The target is a DUF1488 domain-containing protein from Gammaproteobacteria.

Target sequence: MNITFTGNYVINPTTFGINFEANVDGSRFVCMVSTEALQDIDPSNAQDSAEQQFIANQAAFEAIAETKIRAGATSPIAINSSDVCA

Starting minibinder sequence: SEELKEVIEEVEKLAKEKPNLSHKEVIGQLGILKMRVKKVAKRSGFEEELAPKLAVVRAFQGLAIYDEKYIDEFIDALKDYAEGALELVESQ

Structure prediction before any mutation:
Amino acid sequence: MNITFTGNYVINPTTFGINFEANVDGSRFVCMVSTEALQDIDPSNAQDSAEQQFIANQAAFEAIAETKIRAGATSPIAINSSDVCA
Amino acid sequence: SEELKEVIEEVEKLAKEKPNLSHKEVIGQLGILKMRVKKVAKRSGFEEELAPKLAVVRAFQGLAIYDEKYIDEFIDALKDYAEGALELVESQ
């Protein structure tokens, strides 16, 4: 399984979280980060915008998405606050 | 449940010390304490039972981020959540 992250992301127009893109064996996957996950990944930055929170922690969200994809999850991949709790 | 007792003590300490802290400092410290409770709830298997209390925490965290007048409600909600988690963990 070949997983790459394209660097493309947008604000989700429904949730106002962040959607980011992965390529999984040539197929486009959408990974959806909730606003709570964006606040909870680094709570000291909870007052930052969703975009700032995502950029600062992008590698962590990509690692979570990769783990879910390798475990068999399909698009869209949901990343919620329970996923940022170890 | 030493973790949850420590969180409750730290929430109570923060409630007393917040006049000496900035808005950002209080929000950040409460957020860290929230995540400590969430971690215990997940590890102990009580996420669903504690969901109503967490929902109140999320609501007041969202308000307190933008308006300092909601910090006391955020503190109270977080303490209730931590105490609820402690009760569940200790009842096993």
């Amino acid at each position: 399984m070949n997983i790459t992250f394209t660097g493309n992301y947008v604000i989700n127009p429904t949730t106002f979280g962040i959607n980011f893109e992965a390529n999984v064996d040539g197929s486009r996957f959408v990974c959806m980060v909730s606003t709570e996950a964006l606040q909870d990944i680094d709570p000291s930055n909870a007052q930052d915008s969703a975009e700032q929170q995502f950029i600062a922690n992008q590698a962590a969200f990509e690692a979570i998405a990769e783990t879910k994809i390798r475990a068999g999850a399909t698009s869209p991949i949901a990343i919620n606050s329970s996923d940022v709790c170890a | 449940s030493e973790e949850l007792k420590e969180v409750i003590e730290e929430v109570e300490k923060l409630a007393k010390e917040k006049p000496n802290l900035s808005h950002k400092e209080v929000i950040g410290q409460l957020g860290i304490l929230k995540m400590r409770v969430k971690k215990v709830a997940k590890r102990s298997g009580f996420e669903e039972e504690l969901a109503p209390k967490l929902a109140v925490v999320r609501a007041f965290q969202g308000l307190a981020i933008y308006d300092e007048k909601y910090i006391d409600e955020f503190i109270d909600a977080l303490k209730d959540y931590a105490e609820g988690a402690l009760e569940l963990v200790e009842s096993q």

Every complex described here is a computed model, and every binding outcome is predicted from those models rather than measured.

The first design, I65Q in binder helix 3, is predicted to impair binding severely. Ile65 rests against target Ala46 and Gln47, and its backbone hydrogen-bonds to Gln47. The glutamine variant has no reliable binding pose, perhaps because an amide replaces this nonpolar contact poorly. The starting binder remains the parent sequence, the best so far and the basis for the next design.

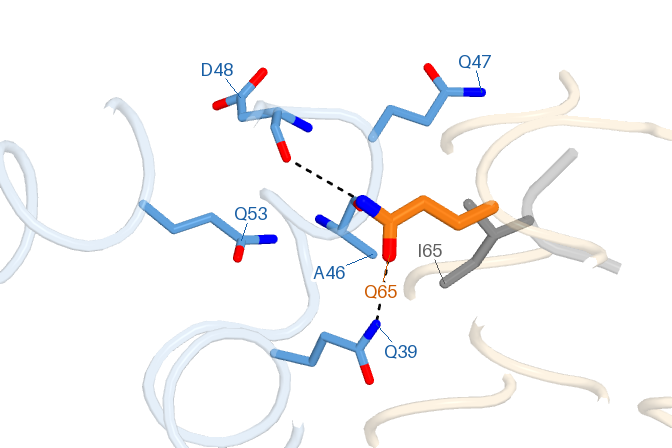
I65Q, with the old side chain in gray, the new one in orange, and target residues including Gln39, Ala46 and Gln47 in blue. Throughout, dashed lines are the polar contacts of just the one model drawn; some don't hold up in repeat predictions, and the text doesn't count them.

With R58D, also in helix 3, predicted affinity is much lower. Arg58 lies against target Glu36 and forms a salt bridge with it. The variant's placement is uncertain, but aspartate would bring like charges together. Arg58 stays.

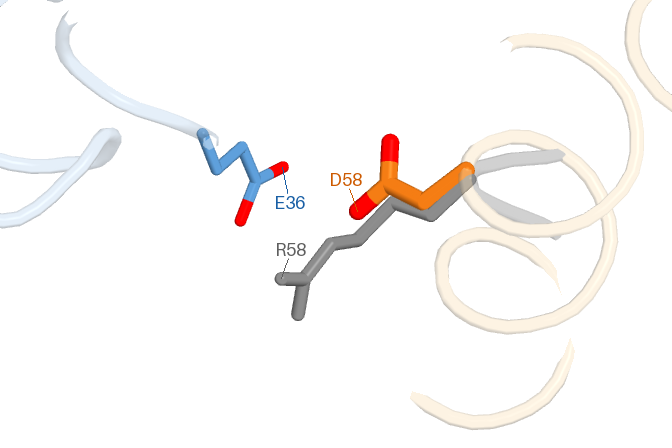
R58D overlaid on the parent's pose, beside target Glu36.

I65H lowers predicted affinity sharply and gives no dependable pose. Like glutamine, histidine is more polar than isoleucine, which suggests that the surface at target Ala46 and Gln47 prefers an aliphatic partner. Ile65 is kept.

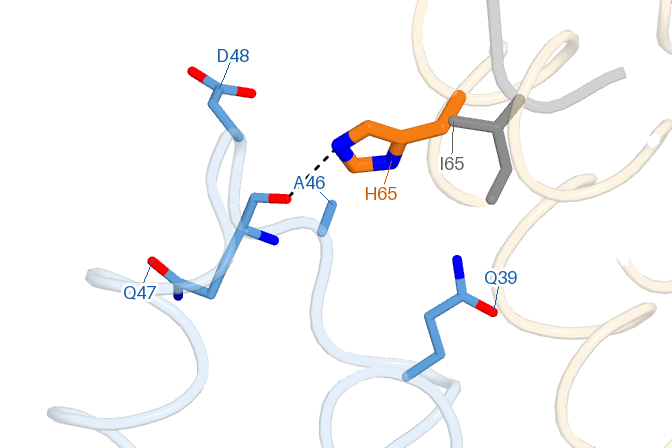
I65H with target Gln39, Ala46, Gln47 and Asp48.

K42F, in helix 2, leaves predicted binding about the same. Lys42 hydrogen-bonds to the backbone of target Ser82 and Cys85, whereas phenylalanine leans on Cys85 and Ala86. Binder Glu47 also gains a hydrogen bond to Ser82. The gains seem to offset the losses, and the parent sequence is unchanged.

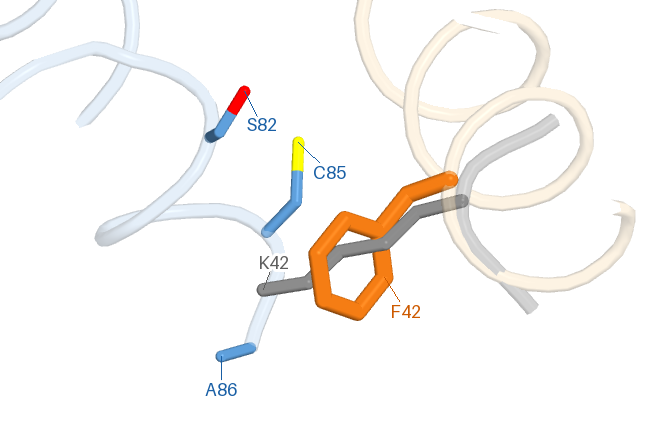
K42F near target Ser82, Cys85 and Ala86.

M35S is predicted to impair binding greatly. Met35 extends from helix 2 onto target Asp40 and Cys85. Serine is probably too short to cover that surface, though the variant cannot be placed reliably. Methionine is retained.

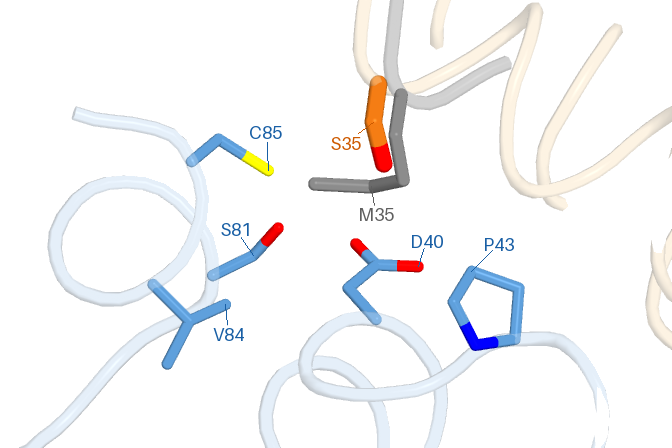
M35S among target Asp40, Pro43, Ser81, Val84 and Cys85.

Predicted affinity is lower with H23Q, in helix 2. His23 only grazes target Gln47 and the variant's pose is uncertain, so the contacts do not explain the loss. The substitution is dropped.

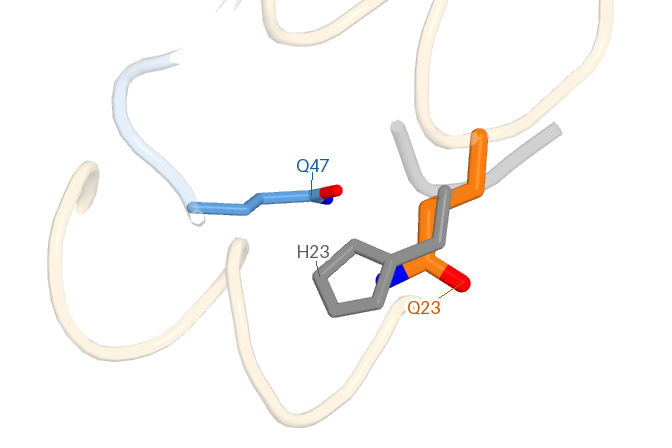
H23Q beside target Gln47.

At the neighboring position, K24Q is predicted to impair binding. Lys24 has only marginal contact with target Ser44 and Gln47, and the variant yields no trustworthy pose. Losing positive charge may matter against an acidic site, but no specific contact shows this. Lys24 remains.

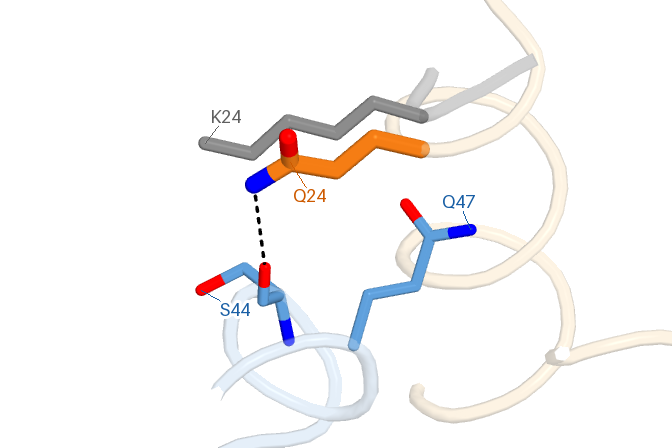
K24Q near target Ser44 and Gln47.

Q61R, in helix 3, is predicted to improve binding greatly. Gln61 has no consistent partner, while arginine forms a salt bridge with target Asp40 and a hydrogen bond to the Gln39 backbone. Its reach and charge probably drive the gain. Elsewhere, binder Ile27 meets target Gln47 and binder Glu47 bonds to Ser82, while binder Lys38 loses its hydrogen bond to Ser81. This design becomes the parent sequence.

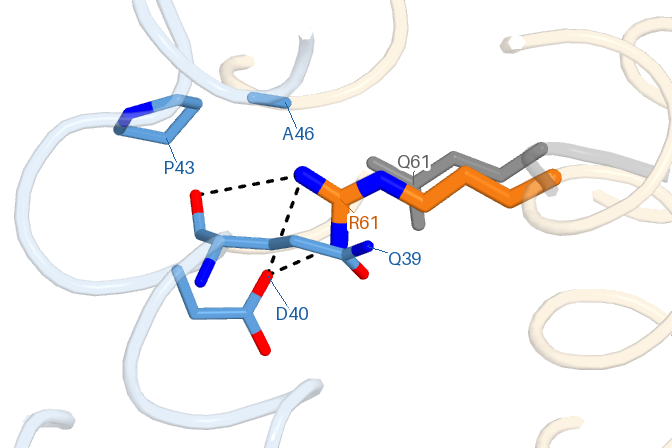
Q61R with target Gln39, Asp40, Pro43 and Ala46.

G28K gives lower predicted affinity. Gly28, in helix 2, just brushes target Pro43 and Ser44, and lysine presses against Ser44. The added contact may crowd this target loop or confine a charge that has no partner. Glycine stays.

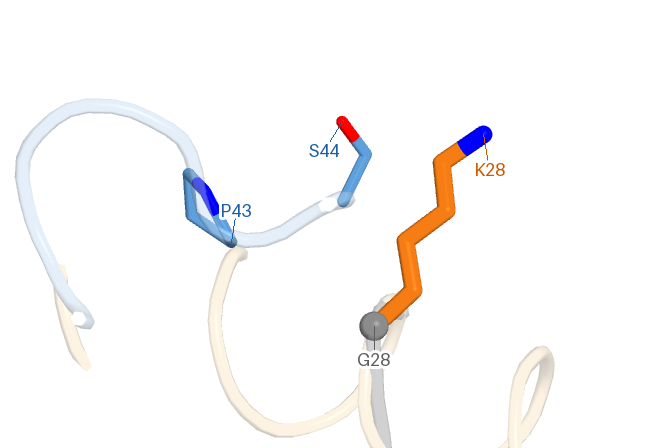
G28K beside target Pro43 and Ser44.

With G62E, predicted affinity is higher. Gly62 makes no lasting contact, but glutamate hydrogen-bonds to target Gln39. Binder Arg61 now lies against Gln39 and bonds to its side chain instead of its backbone, while binder Ile65 loses its backbone bond to Gln47. Holding the Gln39 amide with two partners may explain the gain, and replacing glycine could also steady helix 3. G62E joins Q61R in the parent sequence.

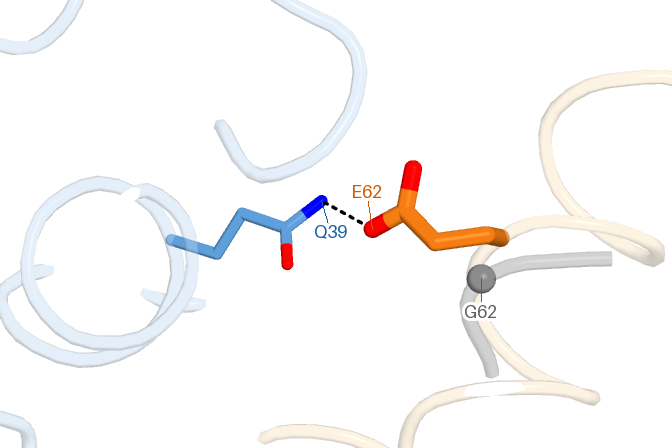
G62E beside target Gln39.

K42W makes little difference to predicted affinity. Like phenylalanine, tryptophan trades lysine's hydrogen bonds to the target backbone for packing against Cys85 and Ala86. Binder Met35 loses contact with target Cys85, and binder Arg61 its hydrogen bond to Gln39. The position appears tolerant, and Lys42 is kept.

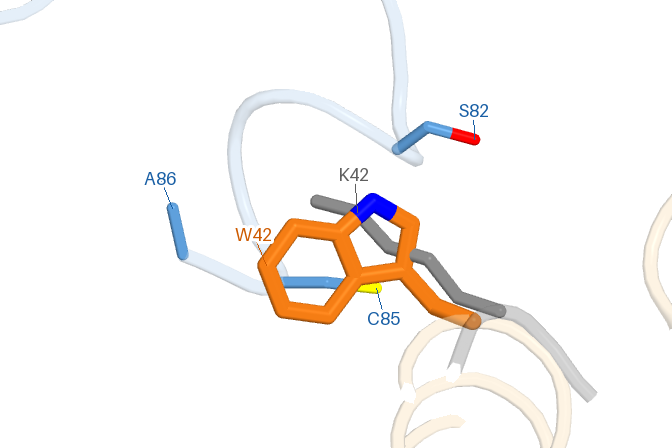
K42W near target Ser82, Cys85 and Ala86.

K38L, in helix 2, is predicted to improve binding. In the current parent, Lys38 rests on target Ser81 and Cys85 without the polar bonds it made at the start. Leucine covers the same residues, plausibly without the cost of burying a charge. The gain comes despite lost contacts from binder Ile27 to target Gln47 and from binder Lys39 and Lys42 to Cys85. K38L is carried forward.

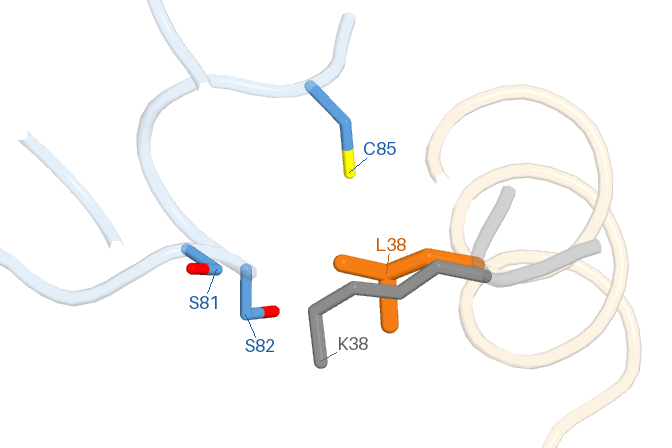
K38L with target Ser81, Ser82 and Cys85.

Predicted affinity falls steeply with K34Y. From helix 2, Lys34 forms salt bridges with both target Glu36 and Asp40, whereas tyrosine only skims Asp40 and Ser81. Several other contacts rearrange, but the loss of charge pairing is the likeliest cause. Lys34 stays.

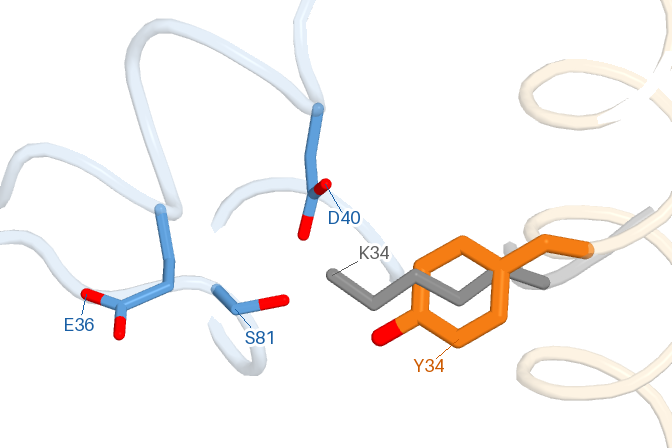
K34Y near target Glu36, Asp40 and Ser81.

R61K is predicted to impair binding severely. Lysine keeps the salt bridge to target Asp40 and a hydrogen bond to Gln39, but lacks arginine's packing against Gln39. Binder Lys34 and Arg58 also lose their salt bridges to target Glu36. Charge alone seems insufficient, and arginine's flat guanidinium group may organize the surrounding network. Arg61 is retained.

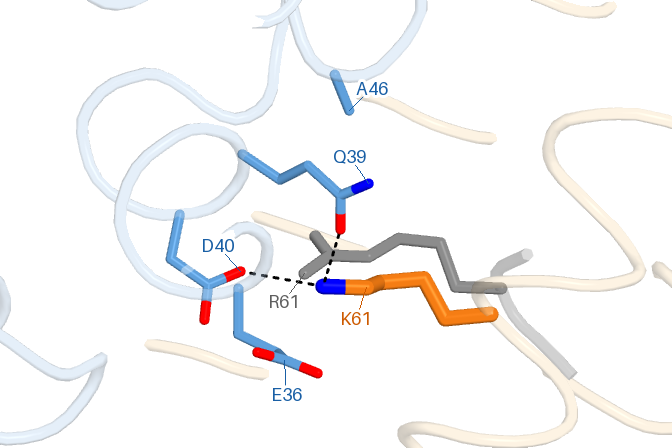
R61K with target Glu36, Gln39, Asp40 and Ala46.

With I32A, in helix 2, predicted binding is essentially unchanged. Ile32 sits against target Pro43, which alanine hardly reaches, so this contact appears to contribute little. The parent sequence keeps isoleucine.

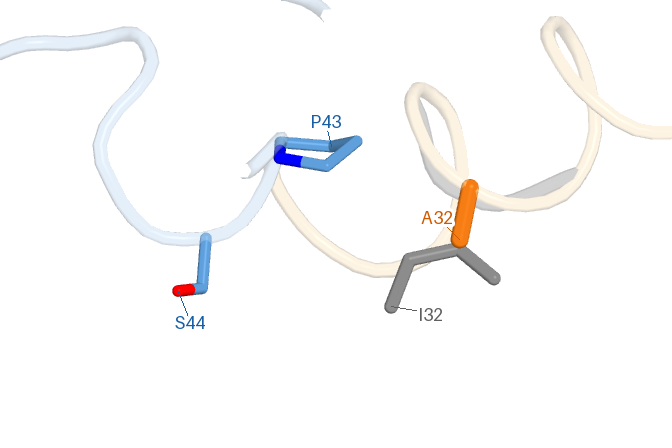
I32A beside target Pro43 and Ser44.

K34Q gives much lower predicted affinity. Glutamine replaces the salt bridges to target Glu36 and Asp40 with a faint touch on Asp40, and binder Arg58 loses its own bridge to Glu36. New hydrogen bonds elsewhere do not compensate. Together with the tyrosine result, this points to a need for positive charge, and Lys34 remains.

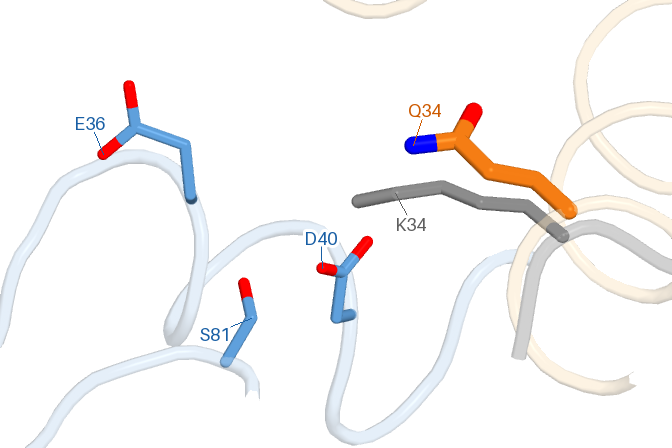
K34Q near target Glu36, Asp40 and Ser81.

R61Q restores the starting residue and is predicted to impair binding greatly. Glutamine scarcely reaches target Asp40, giving up the salt bridge and both the packing and the hydrogen bond with Gln39. Binder Arg58 picks up a bond to Gln39 and binder Ile65 regains its bond to Gln47, apparently too little to replace arginine. The parent sequence stands.

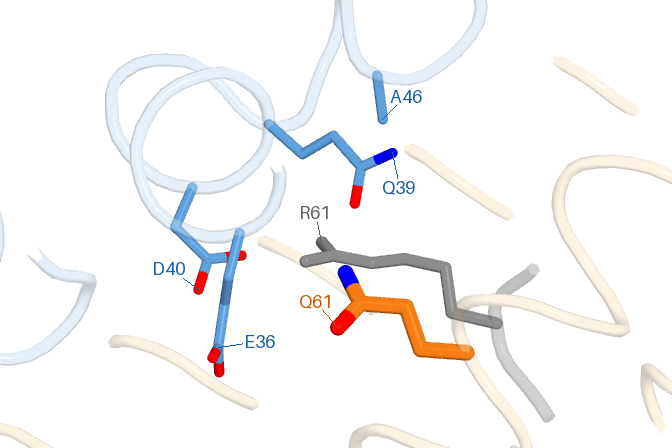
R61Q with target Glu36, Gln39, Asp40 and Ala46.

The best design overall combines K38L, Q61R and G62E. Its interface is modeled with confidence, and its predicted affinity is much higher than that of the starting binder.

Final sequence: SEELKEVIEEVEKLAKEKPNLSHKEVIGQLGILKMRVLKVAKRSGFEEELAPKLAVVRAFRELAIYDEKYIDEFIDALKDYAEGALELVESQ

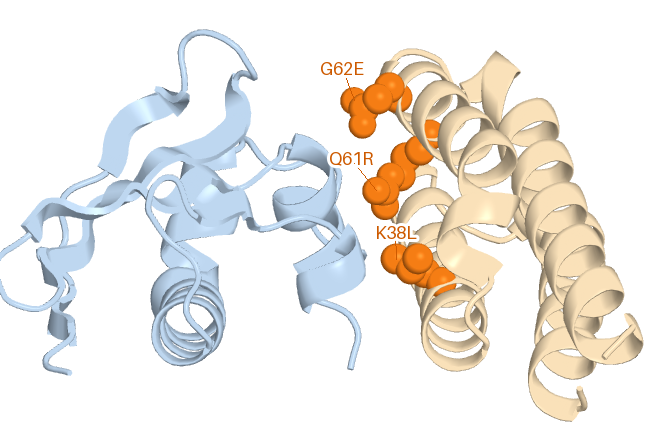
The whole final complex, with the target in pale blue, the binder in pale orange, and the side chains changed by K38L, Q61R and G62E as orange spheres.

For this target, the predictions favor a binder that meets Glu36 and Asp40 with positive charge: Lys34 pairing with both, Arg58 with Glu36, and Arg61 with Asp40. Position 61 favors arginine even over lysine, and engages target Gln39 together with a hydrogen-bonding glutamate at 62. Around this polar center, nonpolar side chains are preferred: binder Met35 and Leu38 against target Cys85, and binder Ile65 against target Ala46 and Gln47.

Binder position 42 tolerates aromatic rings and position 32 tolerates alanine, with no clear gain. The predictions argue against neutral residues at 34 or 61, an acid at 58, polar replacements at 35 or 65, and lysine in place of Gly28. They also favor keeping His23 and Lys24 over glutamine, for reasons the contacts leave unclear.